# Shaping a nanobody against an Enterococcus DUF2187 protein

The target is a DUF2187 domain-containing protein from Enterococcus, possibly represented here by a single domain.

Target sequence: MNSKTFGYKLTVPLFASEKFAVGSKVAFPYENSHHEGTIETMMNNSAVVKISQSPSKALIDYKTVISYKKLTCVE

Its site combines a helical stretch (Lys57, Ala58, Leu59), strand residues (Phe28, Tyr30, Val48 and Tyr62 through Ile66) and loop residues (Glu31, Asn32, Pro55, Ser56). The binder is a nanobody of 121 residues.

Starting sequence: EVQLVESGGGTVQPGGSLRLSCEVSGTTSGIVIWGWDRQAPGKQRELVATIKSNGSTDYADSVKGRFAISRDKDKNTVYLEMNNLKPEDTAVYYCDVYELRGGILILTDSWGQGTQVTVSS

Numbering runs sequentially along each chain, without an antibody scheme. Every structure and binding effect described here is computed, not measured. Each mutant is made from, and compared with, the best design so far, called the reference.

## The binder loops facing Tyr30 and the helix

Do I33F and L107T together give the target a stronger partner than the starting design? No, the prediction is a far weaker one. In the reference, Ile33 of CDR1 rests on target Ala58 and Tyr62, and Leu107 of CDR3 on target Tyr30 and Thr64. The mutant has no reliable pose. Phenylalanine may crowd the first patch, or the small, polar threonine may leave the second uncovered, but the pair cannot tell us which.

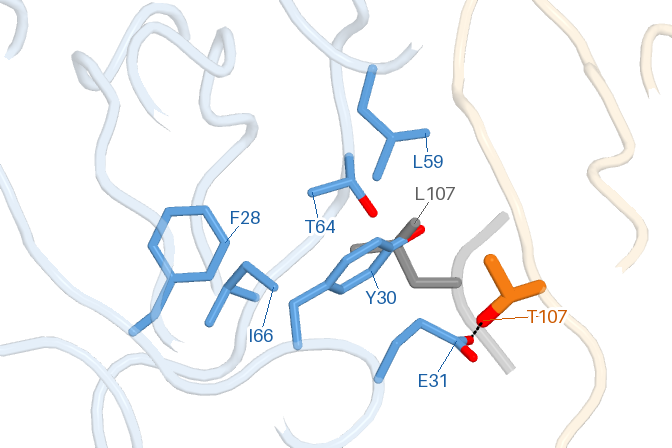
L107T among target Phe28, Tyr30, Leu59 and Thr64, with the old side chain gray, the new one orange and target residues blue. The close-ups each come from a single predicted structure, whose polar contacts are dashed; the text goes by what most predictions agree on, which may be fewer bonds.

How does the T108I mutant bind compared with the reference? It is predicted to bind far more weakly. Thr108 of CDR3 hydrogen-bonds through its backbone to target Tyr30, and with isoleucine no dependable pose emerges. Isoleucine has the same backbone atoms, so threonine's size or hydroxyl may help position the loop.

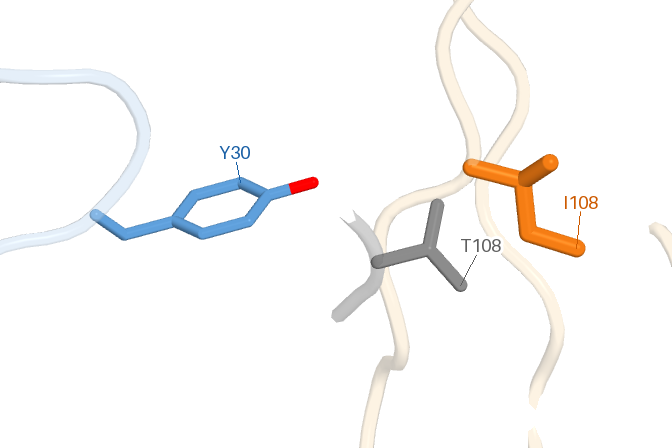
T108I beside target Tyr30, laid onto the reference pose.

Would D58Y with T108V make the binder hold on more firmly? No, far less firmly in the model, which cannot place the mutant with confidence. Asp58 of CDR2 originally lies against target Lys57, and tyrosine removes a charge that complements it. Valine keeps the shape of Thr108 but lacks its hydroxyl. Either change could be responsible.

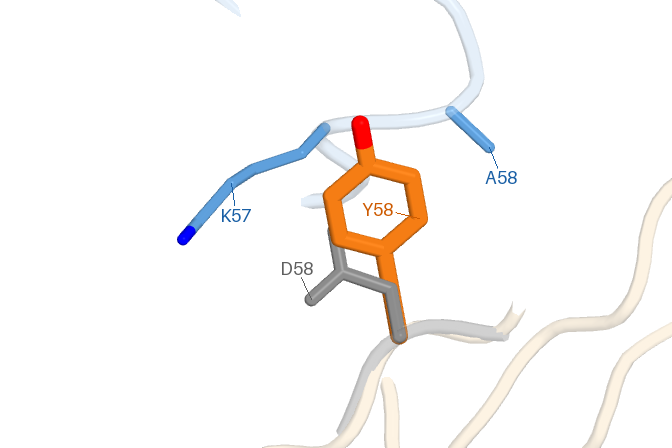
D58Y near target Lys57 and Ala58, laid onto the reference pose.

Can D109E offer the target a stronger partner? No, a much weaker one is predicted, with no settled pose. Asp109 of CDR3 only grazes target Tyr30, and glutamate keeps its charge while adding a single carbon. That light contact does not explain so large a loss.

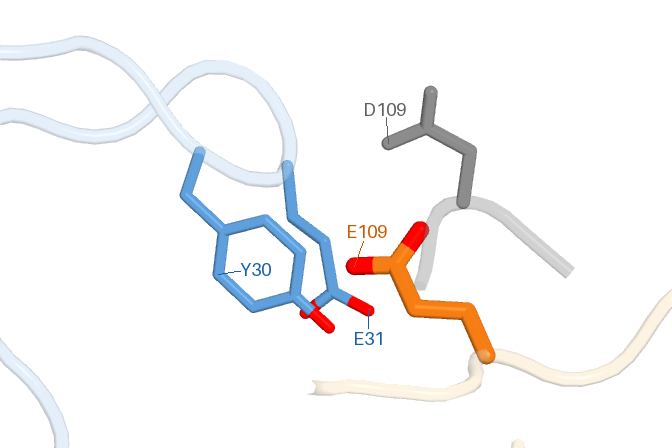
D109E near target Tyr30 and Glu31, laid onto the reference pose.

What happens to binding with I33S and L107I? It is predicted to become far weaker, and the pose is uncertain. Serine removes most of the hydrocarbon that Ile33 presents to target Ala58 and Tyr62. Isoleucine shifts the branch point of Leu107, which lies on target Tyr30 and Thr64. Both patches may be sensitive to shape, though the effects cannot be separated.

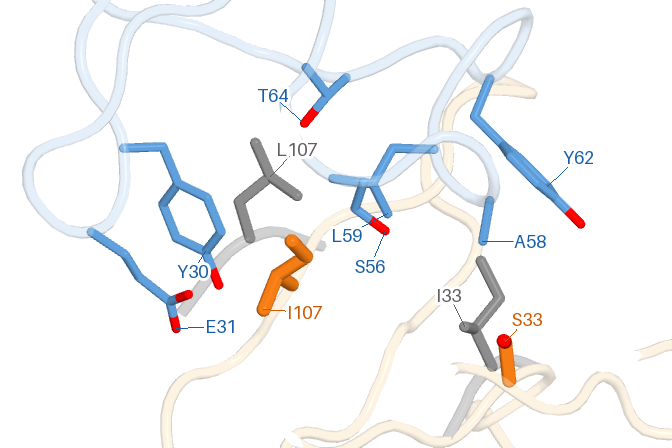
L107I and I33S near target Tyr30, Ala58, Tyr62 and Thr64, laid onto the reference pose.

## Packing on the target's tyrosines

With L100V, would the binder grip more firmly? No, about as firmly as before, by prediction. Leu100 of CDR3 sits against target Tyr62, and valine maintains that contact. A shorter nonpolar side chain seems sufficient here, but without a gain the reference keeps leucine.

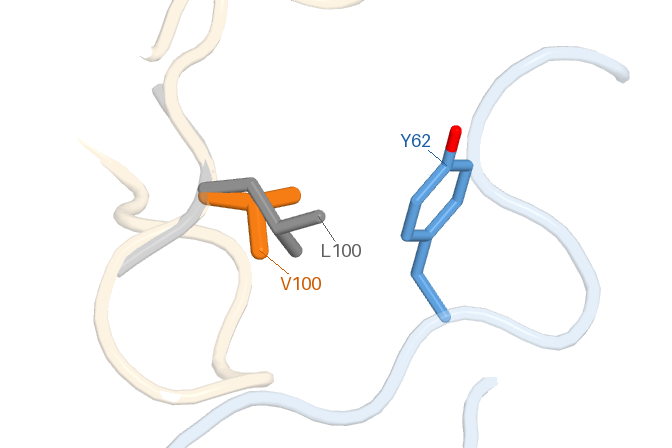
L100V next to target Tyr62.

Does Y98G make a stronger partner for the target? No, the computed result is a far weaker one. Tyr98 of CDR3 lays its ring against target Tyr30 and Leu59, whereas the glycine mutant finds no convincing pose. Removing the side chain probably leaves a gap and may also loosen the backbone.

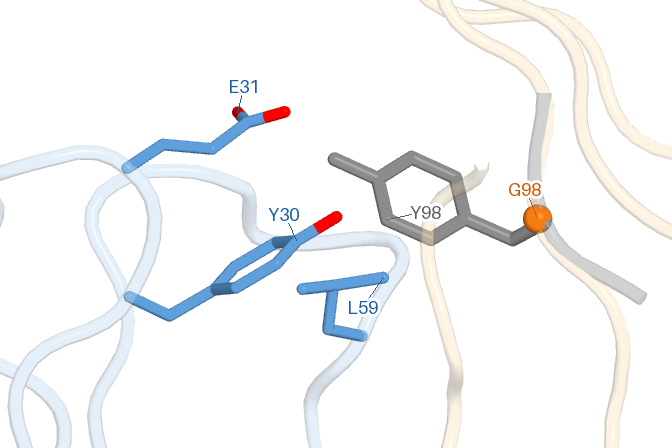
Y98G near target Tyr30, Glu31 and Leu59, laid onto the reference pose.

How does I33L compare with the reference? It is expected to bind much more weakly, and its placement is unreliable. Leucine matches isoleucine in size and is similarly hydrophobic, but it branches farther from the backbone. This lone mutation suggests that the fit of Ile33 against target Ala58 and Tyr62 depends on exact shape, consistent with the mutants carrying phenylalanine or serine.

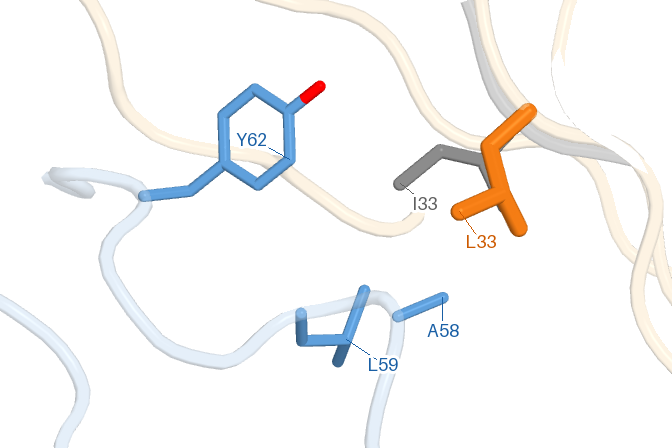
I33L near target Ala58, Leu59 and Tyr62, laid onto the reference pose.

## CDR2 at the helix and CDR3 along the strands

Would D58Y alone give a firmer hold? No, the predicted hold is far looser, again without a trustworthy pose. This mutation is therefore enough to cause a large loss without T108V. A small acid probably suits the positively charged target Lys57 better than a bulky, neutral ring.

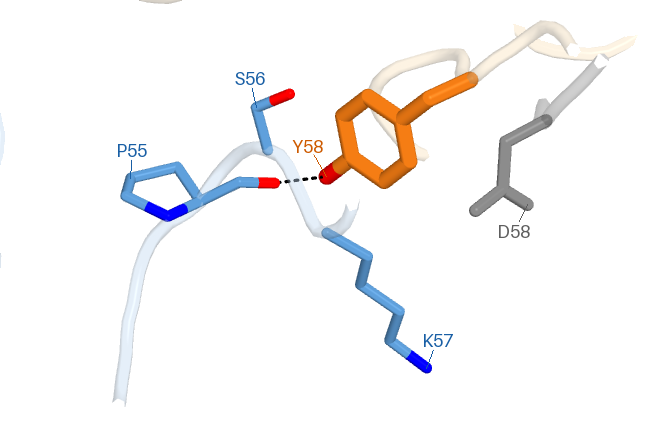
D58Y near target Pro55, Ser56 and Lys57.

Is the I104T mutant a stronger partner? No, it is modelled as a far weaker one, with no clear way of docking. Ile104 of CDR3 nestles against target Val48, Lys63, Thr64 and Val65. Threonine keeps the branching but is shorter and polar, so it likely covers this largely nonpolar surface poorly.

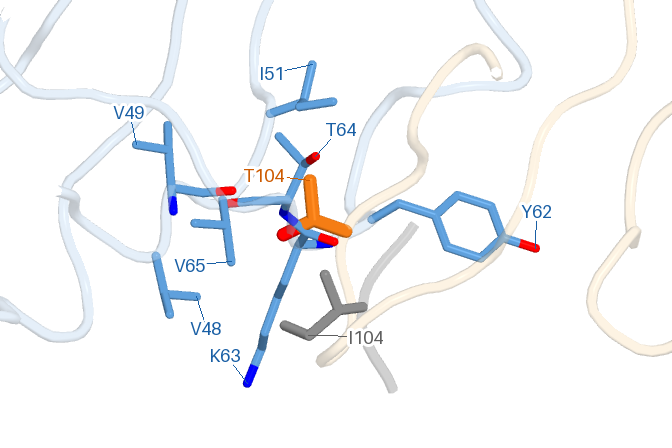
I104T among target Val48, Lys63, Thr64 and Val65, laid onto the reference pose.

What does K52V do to binding? The prediction is much weaker binding and an unresolved pose. Lys52 of CDR2 leans on target Ala58. Although valine is hydrophobic, it may lack the reach of lysine's long hydrocarbon stem, and the lost charge could matter too.

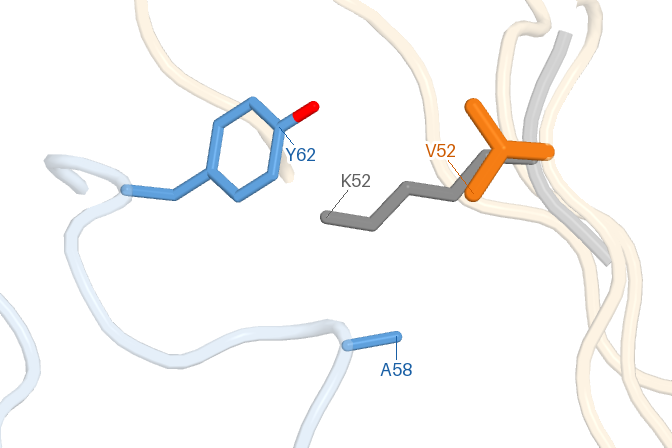
K52V near target Ala58 and Tyr62, laid onto the reference pose.

## CDR3 beside Tyr30

Would the binder hold the target more firmly with Y98H? Yes, more firmly according to the model, and this mutant becomes the reference. Histidine touches target Tyr30 and Leu59 just as tyrosine does. Set beside the glycine result, this suggests that a flat ring suits the position, although the unchanged contacts do not explain histidine's advantage.

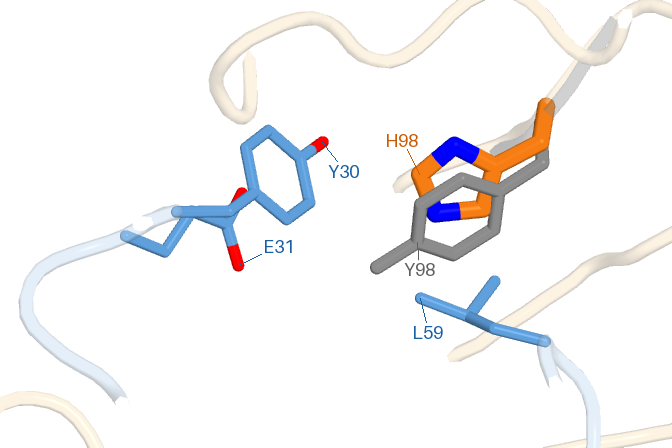
Y98H near target Tyr30, Glu31 and Leu59.

Do H98Y and E99P together give the target a stronger partner than this new reference? No, a roughly equivalent one is predicted. The restored tyrosine meets target Tyr30 and Leu59, while neither glutamate nor proline at binder position 99 makes a lasting target contact. Proline might offset the loss of histidine by stiffening CDR3, but it is not tested alone. The reference keeps His98 and Glu99.

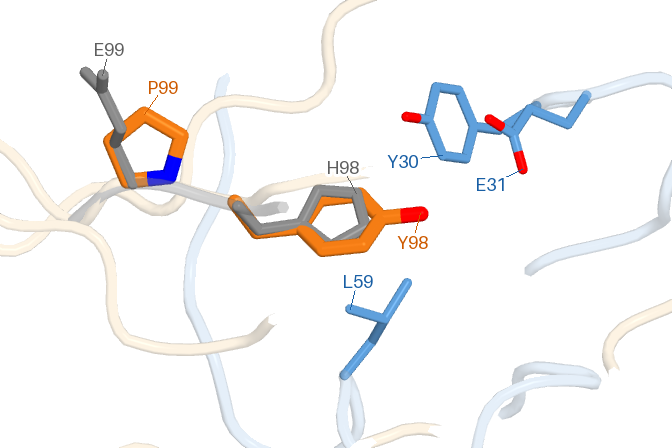
H98Y and E99P, with target Tyr30, Glu31 and Leu59.

How does T108I bind now that His98 is present? It is predicted to bind far more weakly than the reference. This time the backbone hydrogen bond to target Tyr30 is seen to survive, while the binder's Ile104 loses contact with target Val48. The mutation may therefore disturb how the rest of CDR3 sits.

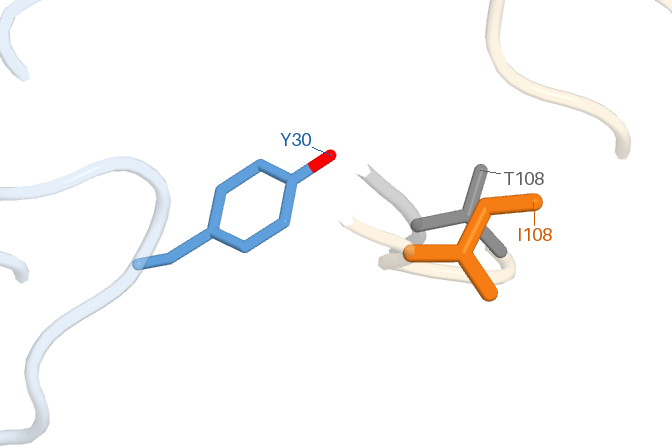
T108I beside target Tyr30.

## The surfaces around Ser56 and Glu31

Would T50E with G103K tighten the hold? No, the computed hold is about the same, so neither is kept. Thr50 of CDR2 simply rests on target Ala58. Glutamate retains that contact, adds packing and a hydrogen bond with target Ser56, and hydrogen-bonds to the backbone of target Lys57 and Ala58. The binder's Asp58 also gains a salt bridge with target Lys57. In CDR3, Lys103 only brushes target Lys63, as glycine does. The cost of stripping water from glutamate, or of bringing lysines together, may cancel the new bonds.

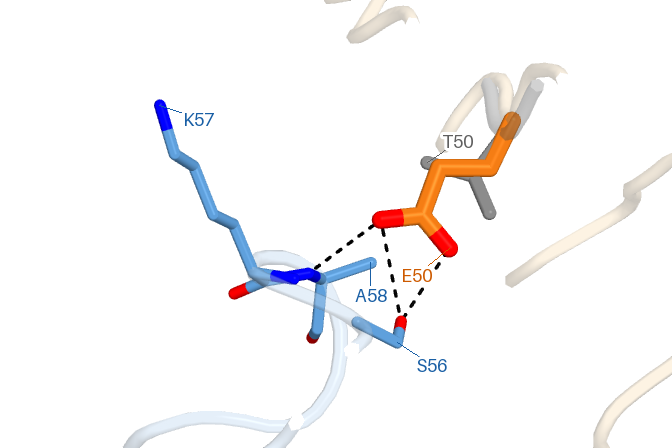
T50E beside target Ser56, Lys57 and Ala58.

Does pairing T108I with D109S produce a stronger partner? No, a far weaker one in the prediction. Neither new residue touches the target steadily, so the backbone bond from binder position 108 to target Tyr30 disappears. The binder's His98 leaves target Tyr30 to pack and hydrogen-bond with target Glu31, and its Leu107 loses target Phe28 while gaining Glu31. Binder Asp109, which lies near that glutamate in the reference, is gone, and binder Asp37 is no longer close to it. Relief from those like charges apparently cannot repay the rearrangement. Since T108I is already damaging alone, the effect of D109S remains unknown.

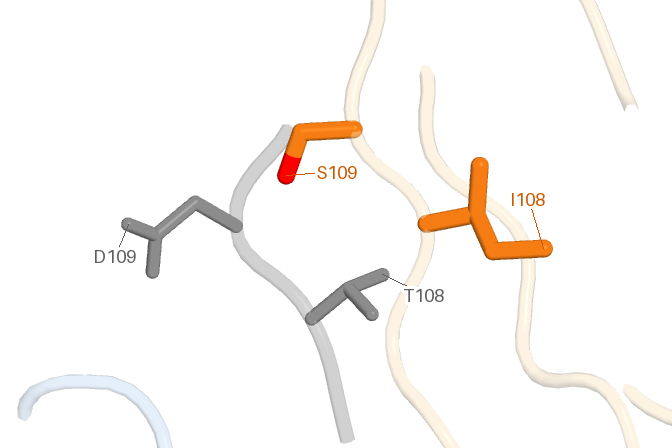
T108I and D109S, with the reference binder laid onto the new pose and no target residue close enough to draw.

How does the mutant with T50R and I104Y bind? Much more weakly than the reference, the model predicts. Arg50 still meets target Ala58, but it brings a positive charge toward the helix bearing target Lys57. Tyr104 keeps isoleucine's contacts with target Val48, Lys63 and Val65 but loses Thr64. Charge repulsion, a poorly fitting ring or both could account for the decline.

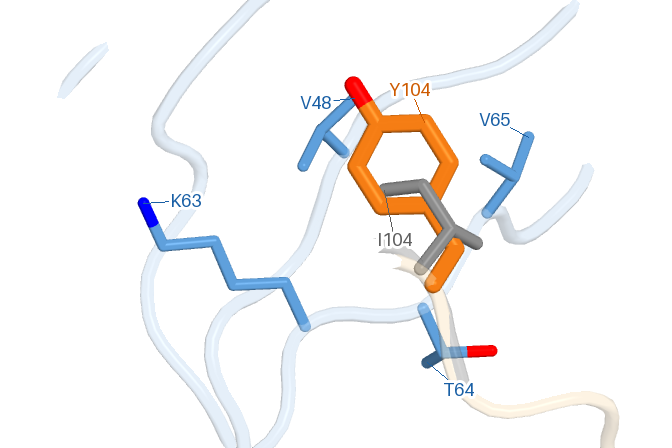
I104Y among target Val48, Lys63, Thr64 and Val65.

Would D96R with H98Y make the binder hold on more firmly? Yes, a firmer hold is predicted, and the mutant becomes the reference. Asp96 of CDR3 puts a negative charge close to target Glu31, whereas arginine forms a salt bridge with it. Tyr98 takes over histidine's contacts with target Tyr30 and Leu59, and the binder's Leu107 loses touch with target Phe28. Exchanging repulsion for attraction is the likely source of the gain.

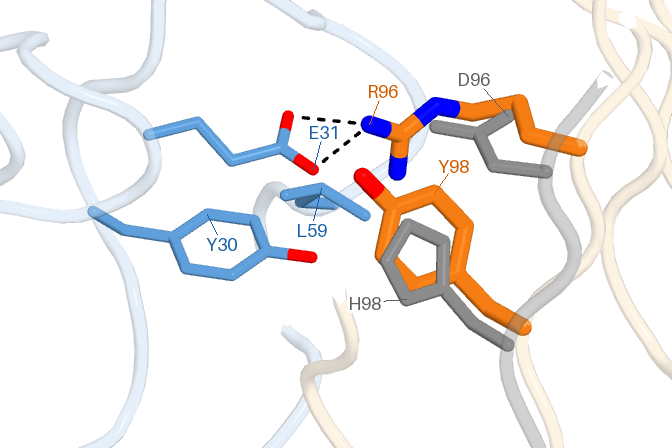
H98Y and D96R, with target Tyr30, Glu31 and Leu59.

## What the target asks of a binder

The D96R and H98Y mutant is the best design overall.

Final sequence: EVQLVESGGGTVQPGGSLRLSCEVSGTTSGIVIWGWDRQAPGKQRELVATIKSNGSTDYADSVKGRFAISRDKDKNTVYLEMNNLKPEDTAVYYCRVYELRGGILILTDSWGQGTQVTVSS

Because H98Y restores the original tyrosine, this design differs from the start only by D96R. That isolates the charge reversal as the cause of a large predicted improvement, and the resulting interface is modelled with confidence.

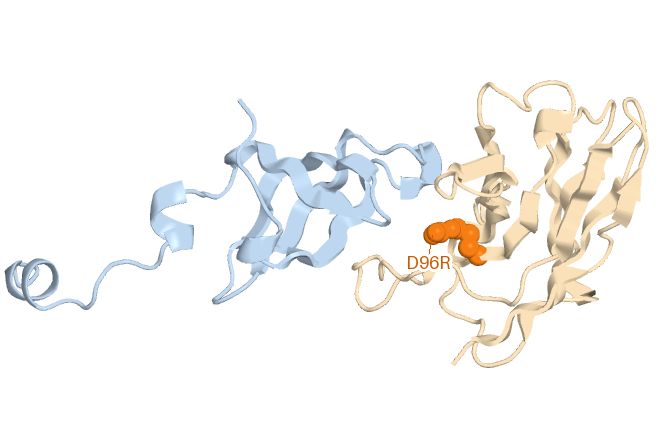
The final complex, with the target pale blue, the binder pale orange and the side chain introduced by D96R as orange spheres.

The predictions favor arginine at binder position 96, facing target Glu31. The binder's Asp37 and Asp109 remain near that glutamate, and its Lys64 lies near target Lys57, so not every pairing of like charges is resolved.

They also favor closely fitted nonpolar contacts: Ile33 on target Ala58 and Tyr62, Ile104 on the strand patch around target Val48 and Val65, and a ring at position 98 on target Tyr30 and Leu59. Tyrosine and histidine both serve at 98, though only tyrosine is tested with Arg96. Position 100 accepts leucine or valine.

In CDR2, the favored residues are Lys52 and Asp58 against the target helix. In CDR3, Leu105 hydrogen-bonds through its backbone to target Lys63 and Thr64, Leu107 covers target Tyr30 and Thr64, and Thr108 bonds through its backbone to target Tyr30. Leu105 is never varied and Leu107 only in pairs, so their side-chain needs are less certain.

The modelled outcomes argue against glycine at binder position 98, threonine at 104, isoleucine at 108, valine at 52 and tyrosine at 58. Even changes as mild as I33L and D109E bring large predicted losses at this site.